# Mutations in an antibody Fv against the toxin ParE1/3/4

The target is the toxin ParE1/3/4 from Sphingomonas.

Target sequence: MSVFCVEPTADQRLDEIYEFTADLWGEQQADLYIQRLFDRFAAIAARRVPWRALPPDFGVPLYFARAEHHVVYWRERADRAIGIVTILHERMHQLERLRAVWEP

Starting heavy chain (HC) and light chain (LC), each numbered sequentially: VH: QVQLQQSGPDVVRPGVSVKISCKGSGYTFLSPFMHWVKQSHAKSLEWIGVIYYWSGKTKYNQKFKGKAAITVDKSSSTAYLELARLTSEDSAIYYCASLNWNNGMDYWGQGTSVTVSS VL: DIVLTQSPATLSVTPGDSVSLSCRASQTVSNYLHWYQQKSHESPRLLIKYATESISGIPSRFSGSGSGTDFTLSINSVETEDFGMYFCQQSNTKPWTFGAGTKLELK

Computed backbone of the complex, before any changes:
Amino acid sequence: MSVFCVEPTADQRLDEIYEFTADLWGEQQADLYIQRLFDRFAAIAARRVPWRALPPDFGVPLYFARAEHHVVYWRERADRAIGIVTILHERMHQLERLRAVWEP
Amino acid sequence: QVQLQQSGPDVVRPGVSVKISCKGSGYTFLSPFMHWVKQSHAKSLEWIGVIYYWSGKTKYNQKFKGKAAITVDKSSSTAYLELARLTSEDSAIYYCASLNWNNGMDYWGQGTSVTVSS
Amino acid sequence: DIVLTQSPATLSVTPGDSVSLSCRASQTVSNYLHWYQQKSHESPRLLIKYATESISGIPSRFSGSGSGTDFTLSINSVETEDFGMYFCQQSNTKPWTFGAGTKLELK
């Protein structure tokens, strides 16, 4: 059984993604897309998908993995569970990676 | 091993309210949605509405507006259906359902019988 | 609301018979049509998703066809465990709606 929880920042991002998708593509597509993200969260929690670690920051390690057109940021919790910390669109993920290189 | 465990049957008087619980194992596990379905006479299925776990937003079948209130407690992975001002027409089996047609993983609770005695 | 009309209301068959169950929508639902089985005293079980797509763990004797407004669930060589109710359900437009069902019973 794969265990994950969605943290408050990720809840807010999910709502933004839902509304954006619904406005552009309708509620059917928004429902399907959110379900695909949650299916991916389960796969991440089971460690069945590729992931990478971000460079260590002060605090606990942070990881990321691709989900559809987004990148999911997650951390390990006690007992091998994971917390979904936030979700960025793939374009914003690329920009954050470039900023991290330029801003040591 | 996703399971949806519903609260037990209720026999109630007309005019009262009932609150049915639906607890999912694995917390915010496989589906961000919880649906509720009414089944009268073992054959007639009606979609009541849905709650979106991440926002707490709901969407109802117009037929059930003012009758049904769907809520969720994310910390316990429990969804609730409250039925107000019960009449004999509300006597039915009520199901919670986690519906995922992307991968065919469709989960239904065992059903909760509500009987409104005249 | 989209009305789903199932026919026949009851099919009486002998194990080994092959049958087809019809579901007709009052307006197009594209392929957003799903089939469920409900045995006595049990919760519904998904048999076919998106009109034609198979579900892992469902016997291959169940198949679906159709699109738009006319849909068919076929059961090749009915087995004794297949008796029960069969519902179609559309997810094209909220409120989601179900057909009234077809009862499959032993002749």

All structures and mutational effects are inferred from computational predictions rather than measured.

## HC N103->S and LC Y32->F

HC N103->S with LC Y32->F leaves predicted affinity essentially unchanged, so the starting design remains the reference, the best design so far. HC residue 103 only grazes target D39 in either form. LC F32 rests against target Q28 as the tyrosine does, suggesting that the ring suffices without its hydroxyl.

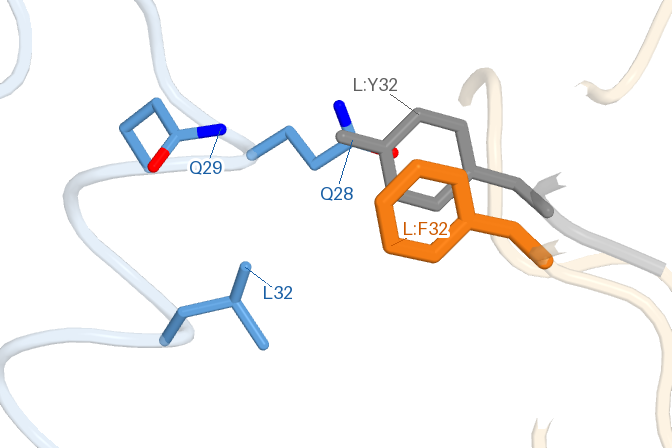
LC Y32->F beside target Q28, Q29 and L32, with the old side chain in gray, the new in orange and target residues in blue. In every panel, a dashed line is a polar contact in that particular model; a bond that most other predictions lack is treated as absent in the text.

## HC Y52->F, HC N102->E and LC N92->Q

This mutant, combining HC Y52->F, HC N102->E and LC N92->Q, comes out ahead in the prediction and becomes the reference. Where HC N102 hydrogen-bonds to the backbone of target L32, glutamate packs against that leucine and forms a salt bridge with target R36. HC F52 gives up a hydrogen bond to target Y18 but stays against it. LC Q92 keeps its backbone hydrogen bond to target Q28 and adds a side-chain bond. The new charge pair is a plausible source of the gain, although no mutation is isolated.

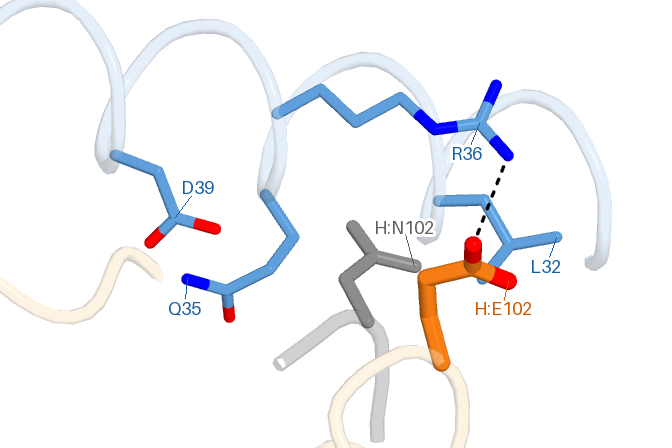
HC N102->E with target L32, Q35, R36 and D39.

## HC Y27->V, HC W54->I and LC S91->L

Predicted affinity is far lower with HC Y27->V, HC W54->I and LC S91->L, and the mutant cannot be placed reliably on the target. In the reference, HC W54 lies against target V6, D11, L14, I34 and F38 and hydrogen-bonds to D15, while the other mutated residues make little contact. Isoleucine has neither the indole's breadth nor its hydrogen-bond donor, making it the likeliest cause.

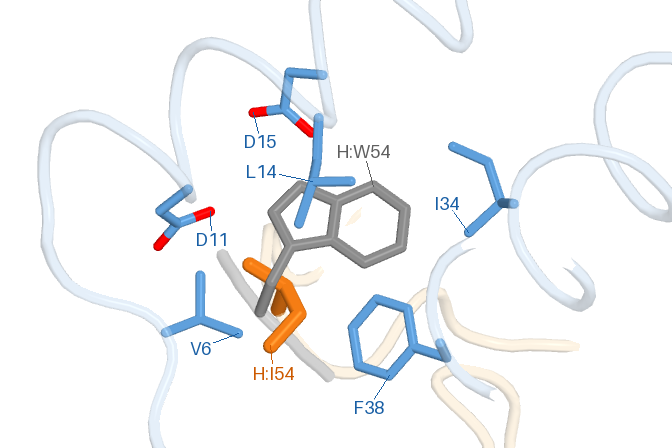
HC W54->I among target V6, D11, L14, D15, I34 and F38.

## HC L30->N and S31->P

With HC L30->N and S31->P, the Fv is more likely to bind, by the model, and both mutations are carried forward. HC N30 retains the leucine's contact with target F4, reaches S2 and hydrogen-bonds to the F4 backbone. The backbone of HC Y27 now pairs with that of target V3. HC P31 hardly meets the target, but may help hold the loop against the exposed backbone of the target's N-terminal segment.

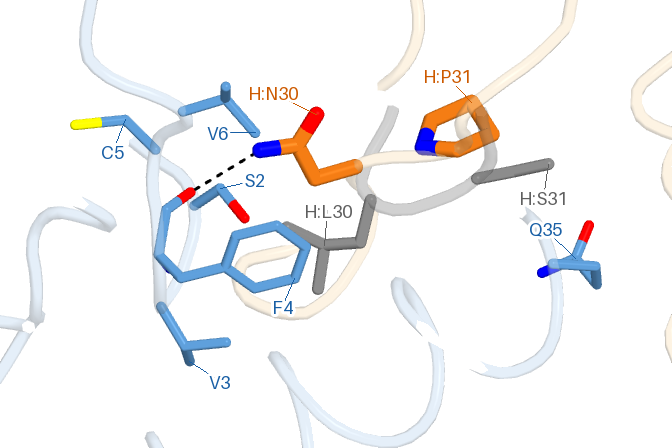
HC L30->N and S31->P along target S2 to V6, with Q35.

## HC Y27->R and F52->M

HC Y27->R with F52->M draws level in the prediction and is not retained. HC R27 preserves the pairing with target V3 and adds hydrogen bonds to M1 and S2, while HC M52 still meets target Y18. Bonds to a probably mobile chain end may be worth little.

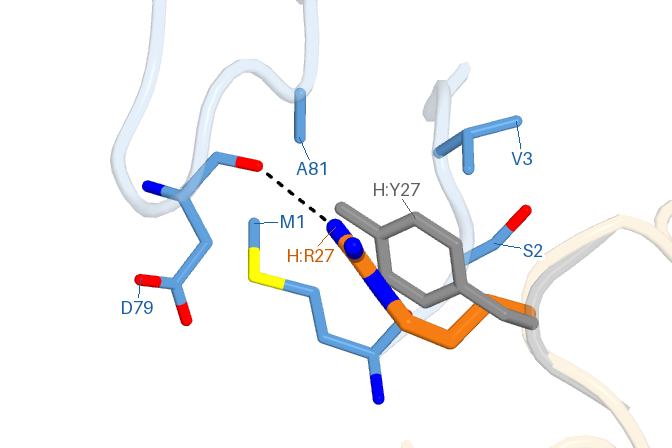
HC Y27->R near target M1, S2, V3 and D79.

## HC S55->H, HC L99->F and LC S91->A

Predicted affinity hardly moves with HC S55->H, HC L99->F and LC S91->A, and the reference stands. The histidine packs against and hydrogen-bonds to target D15, which the serine only brushes. HC residue 99 and LC residue 91 remain marginal. The added bond may merely repay the cost of removing water from the carboxylate.

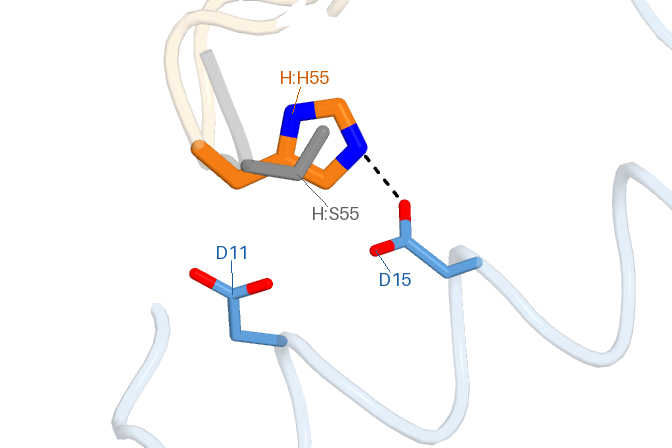
HC S55->H beside target D11 and D15.

## HC F33->L, F52->L and N103->K

The mutant carrying HC F33->L, F52->L and N103->K comes out behind in the prediction. HC F33 spans target Y18, D31 and I34, whereas leucine reaches only D31. HC L52 keeps contact with target Y18, and HC K103 meets target D39 without a salt bridge. Removing both aromatic rings beside target Y18 may be the cost, though the lysine cannot be excluded.

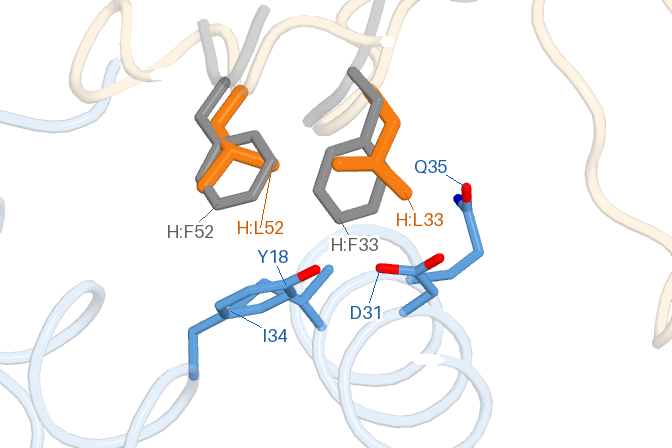
HC F33->L and F52->L with target Y18, D31, I34 and Q35.

## HC N30->L and F52->Y

Restoring starting residues through HC N30->L and F52->Y lowers predicted affinity. The leucine side chain cannot hydrogen-bond to the backbone of target F4, and the pairing of HC Y27 with target V3 also disappears. HC Y52 regains its bond to target Y18, but HC F33 loses contact with that ring. The loss fits a benefit from HC N30, F52 or both.

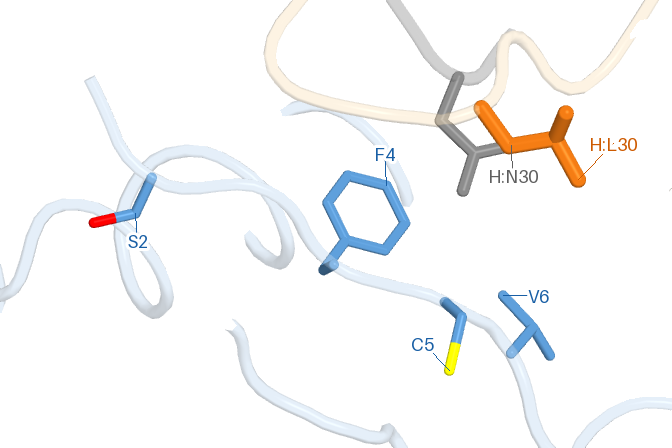
HC N30->L beside target S2, F4, C5 and V6.

## HC Y27->N, HC P32->F and LC K94->N

By the model, HC Y27->N, HC P32->F and LC K94->N make binding much less likely, and no dependable complex emerges. In the reference, HC P32 fits against target I34, Q35 and F38, where phenylalanine may crowd the helix. LC N94 also lacks the charge for the lysine's salt bridge to target D31. Either could matter, as could removing the HC Y27 ring beside target V3.

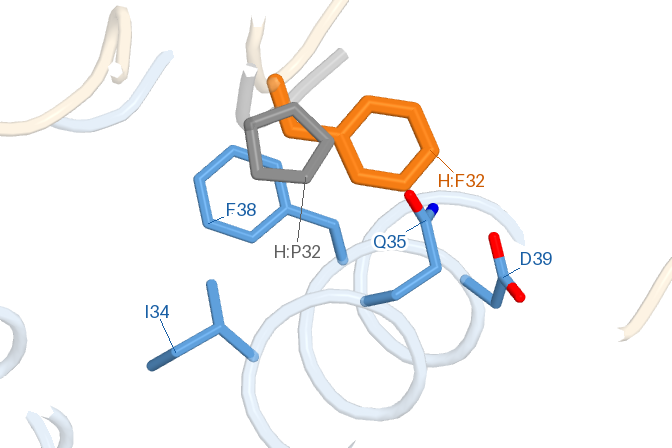
HC P32->F, laid onto the reference pose, with target I34, Q35, F38 and D39.

## HC F33->L, W54->M and N100->Y

HC F33->L, W54->M and N100->Y together fall far behind in the prediction, leaving the binding mode uncertain. All replace interface residues, including HC N100, which lies against target Q35 and hydrogen-bonds to D39. Flexible methionine probably substitutes poorly for the flat indole, but its share of the loss is unknown.

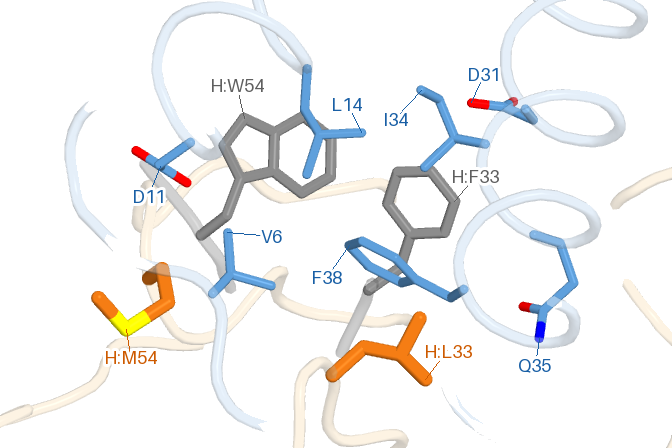
HC W54->M and F33->L with target V6, L14, D31, I34 and F38.

## HC Y27->F, F33->L and L99->I

The prediction is about even for HC Y27->F, F33->L and L99->I, so the reference is kept. HC F27 leaves the target, HC L33 again reaches only target D31, and HC I99 stays peripheral. HC N30 loses its hold on the target, while HC F29 settles against target F4, F38 and A42. This hydrophobic contact may offset the losses, and HC F33->L is evidently tolerable in some settings.

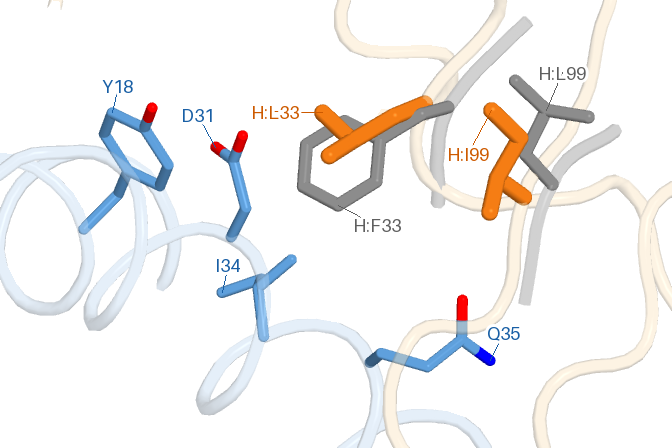
HC F33->L and L99->I with target Y18, D31, I34 and Q35.

## HC P32->F and F33->P

Exchanging neighbours through HC P32->F and F33->P gives much lower predicted affinity and no trustworthy placement. The original pair covers target Y18, D31, I34, Q35 and F38. Since composition is unchanged, the position of each ring, and the loop shape that proline imposes, seem to matter more than overall hydrophobicity.

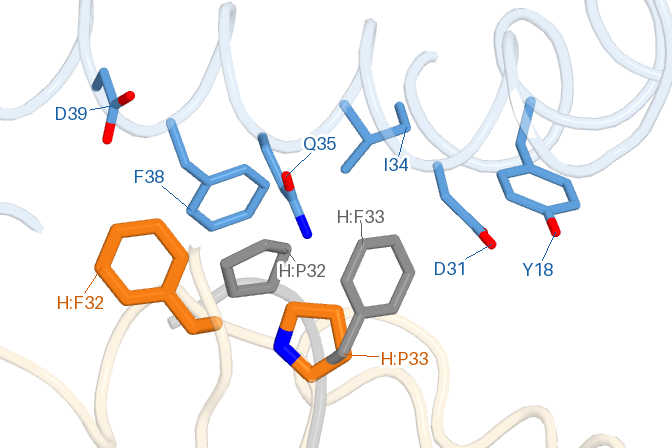
HC P32->F and F33->P with target Y18, D31, I34, Q35 and F38.

## HC N30->D and F33->L

Pairing HC N30->D with F33->L puts the mutant far behind in the prediction. HC D30 lacks the bond to the target F4 backbone, and HC L33 loses target Y18 and I34. HC F29 again moves onto target F4 and F38, this time without apparent compensation. Because the leucine can be tolerated, suspicion falls on aspartate, which replaces a hydrogen-bond donor with a negative charge near a largely acidic site.

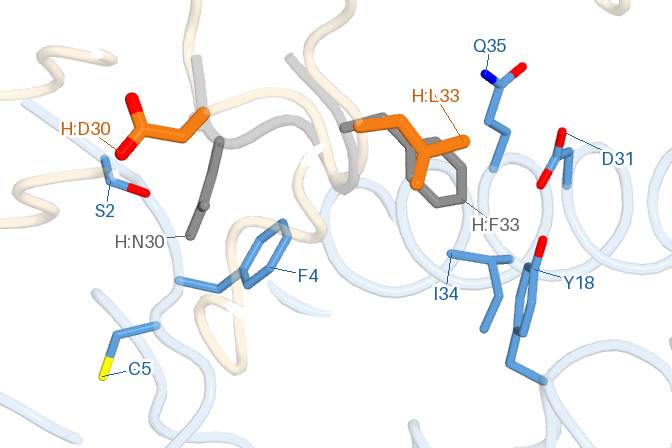
HC F33->L and N30->D with target S2, F4, Y18, D31 and I34.

## HC F29->A, L99->F and W101->Y

Predicted affinity is higher with HC F29->A, L99->F and W101->Y, and this mutant becomes the reference. HC F29 only skims target S2, whereas alanine sits against F4. Backbone pairing with target V3 shifts from HC Y27 to T28, and HC N30 releases its bond to target F4. HC F99 and Y101 have little or no target contact. The smaller residue may let the loop seat better, although indirect effects of the other mutations remain possible.

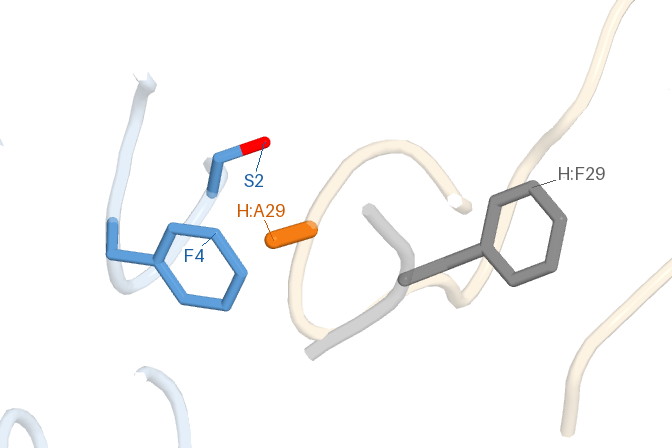
HC F29->A beside target S2 and F4.

## HC P32->F and LC Q92->S

The model finds binding far less likely with HC P32->F and LC Q92->S. Phenylalanine retains the proline's partners, target I34, Q35 and F38, but HC T28 loses its pairing with target V3 and HC A29 leaves target F4. LC residue 92 is by now marginal in either form. The bulkier ring therefore probably displaces the adjoining loop, consistent with the other mutants containing it.

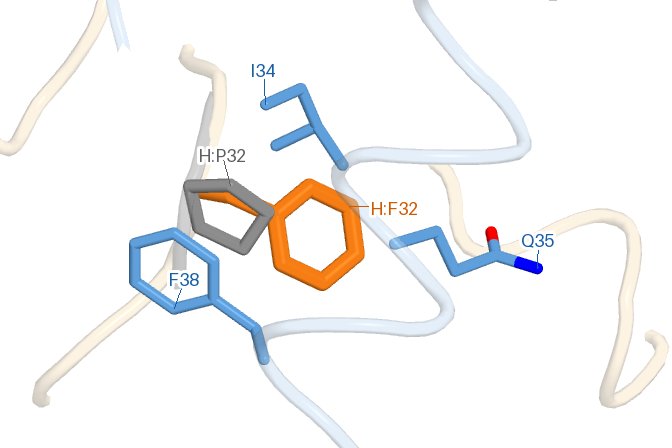
HC P32->F against target I34, Q35 and F38.

## HC T28->M, F52->Y and W54->K

HC T28->M, F52->Y and W54->K lower predicted affinity sharply. HC M28 and Y52 make no stable contact, and HC K54 keeps only target V6 and F38 of the tryptophan's partners. Despite nearby target D11 and D15, lysine forms no salt bridge, suggesting that this position needs a broad nonpolar surface more than a charge.

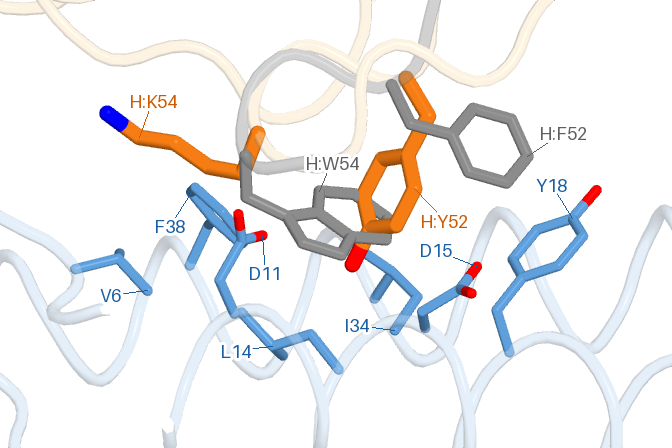
HC W54->K and F52->Y with target V6, D11, D15, Y18 and F38.

## The final design and what the target favors

The best design is the mutant that introduces HC F29->A, L99->F and W101->Y, inheriting HC L30->N, S31->P, Y52->F and N102->E and LC N92->Q. It comes out far ahead of the start in the prediction, with a confidently modelled interface.

Final sequence: VH: QVQLQQSGPDVVRPGVSVKISCKGSGYTANPPFMHWVKQSHAKSLEWIGVIFYWSGKTKYNQKFKGKAAITVDKSSSTAYLELARLTSEDSAIYYCASFNYENGMDYWGQGTSVTVSS VL: DIVLTQSPATLSVTPGDSVSLSCRASQTVSNYLHWYQQKSHESPRLLIKYATESISGIPSRFSGSGSGTDFTLSINSVETEDFGMYFCQQSQTKPWTFGAGTKLELK

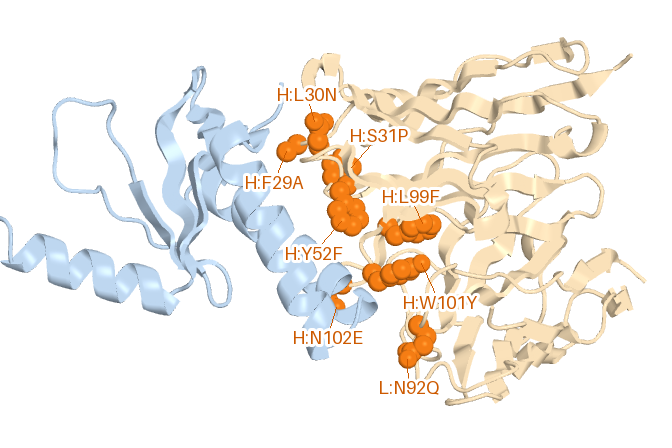
The final complex, with the target in pale blue, the binder in pale orange and side chains that differ from the start as orange spheres.

The predictions favor a hydrophobic centre: tryptophan at HC 54 against target V6, L14, I34 and F38, compact proline at HC 32 against target I34, Q35 and F38, and phenylalanines at HC 33 and 52 beside target Y18. Leucine at HC 33 and methionine at HC 52 are tolerated in some combinations. Alongside, they favor a loop that pairs with the backbone of target V3, with a small HC A29 against target F4.

Around this centre, the favored design matches charges. HC K57, K59 and K74 and LC K94 meet target D15, E27, D11 and D31 respectively, HC E102 meets target R36, and the HC N100 amide bonds to target D39. Extra peripheral hydrogen bonds do not reliably help. The predictions disfavor replacing HC W54, placing phenylalanine at HC 32 or introducing aspartate at HC 30, although each of these inferences rests on mutants carrying other changes too.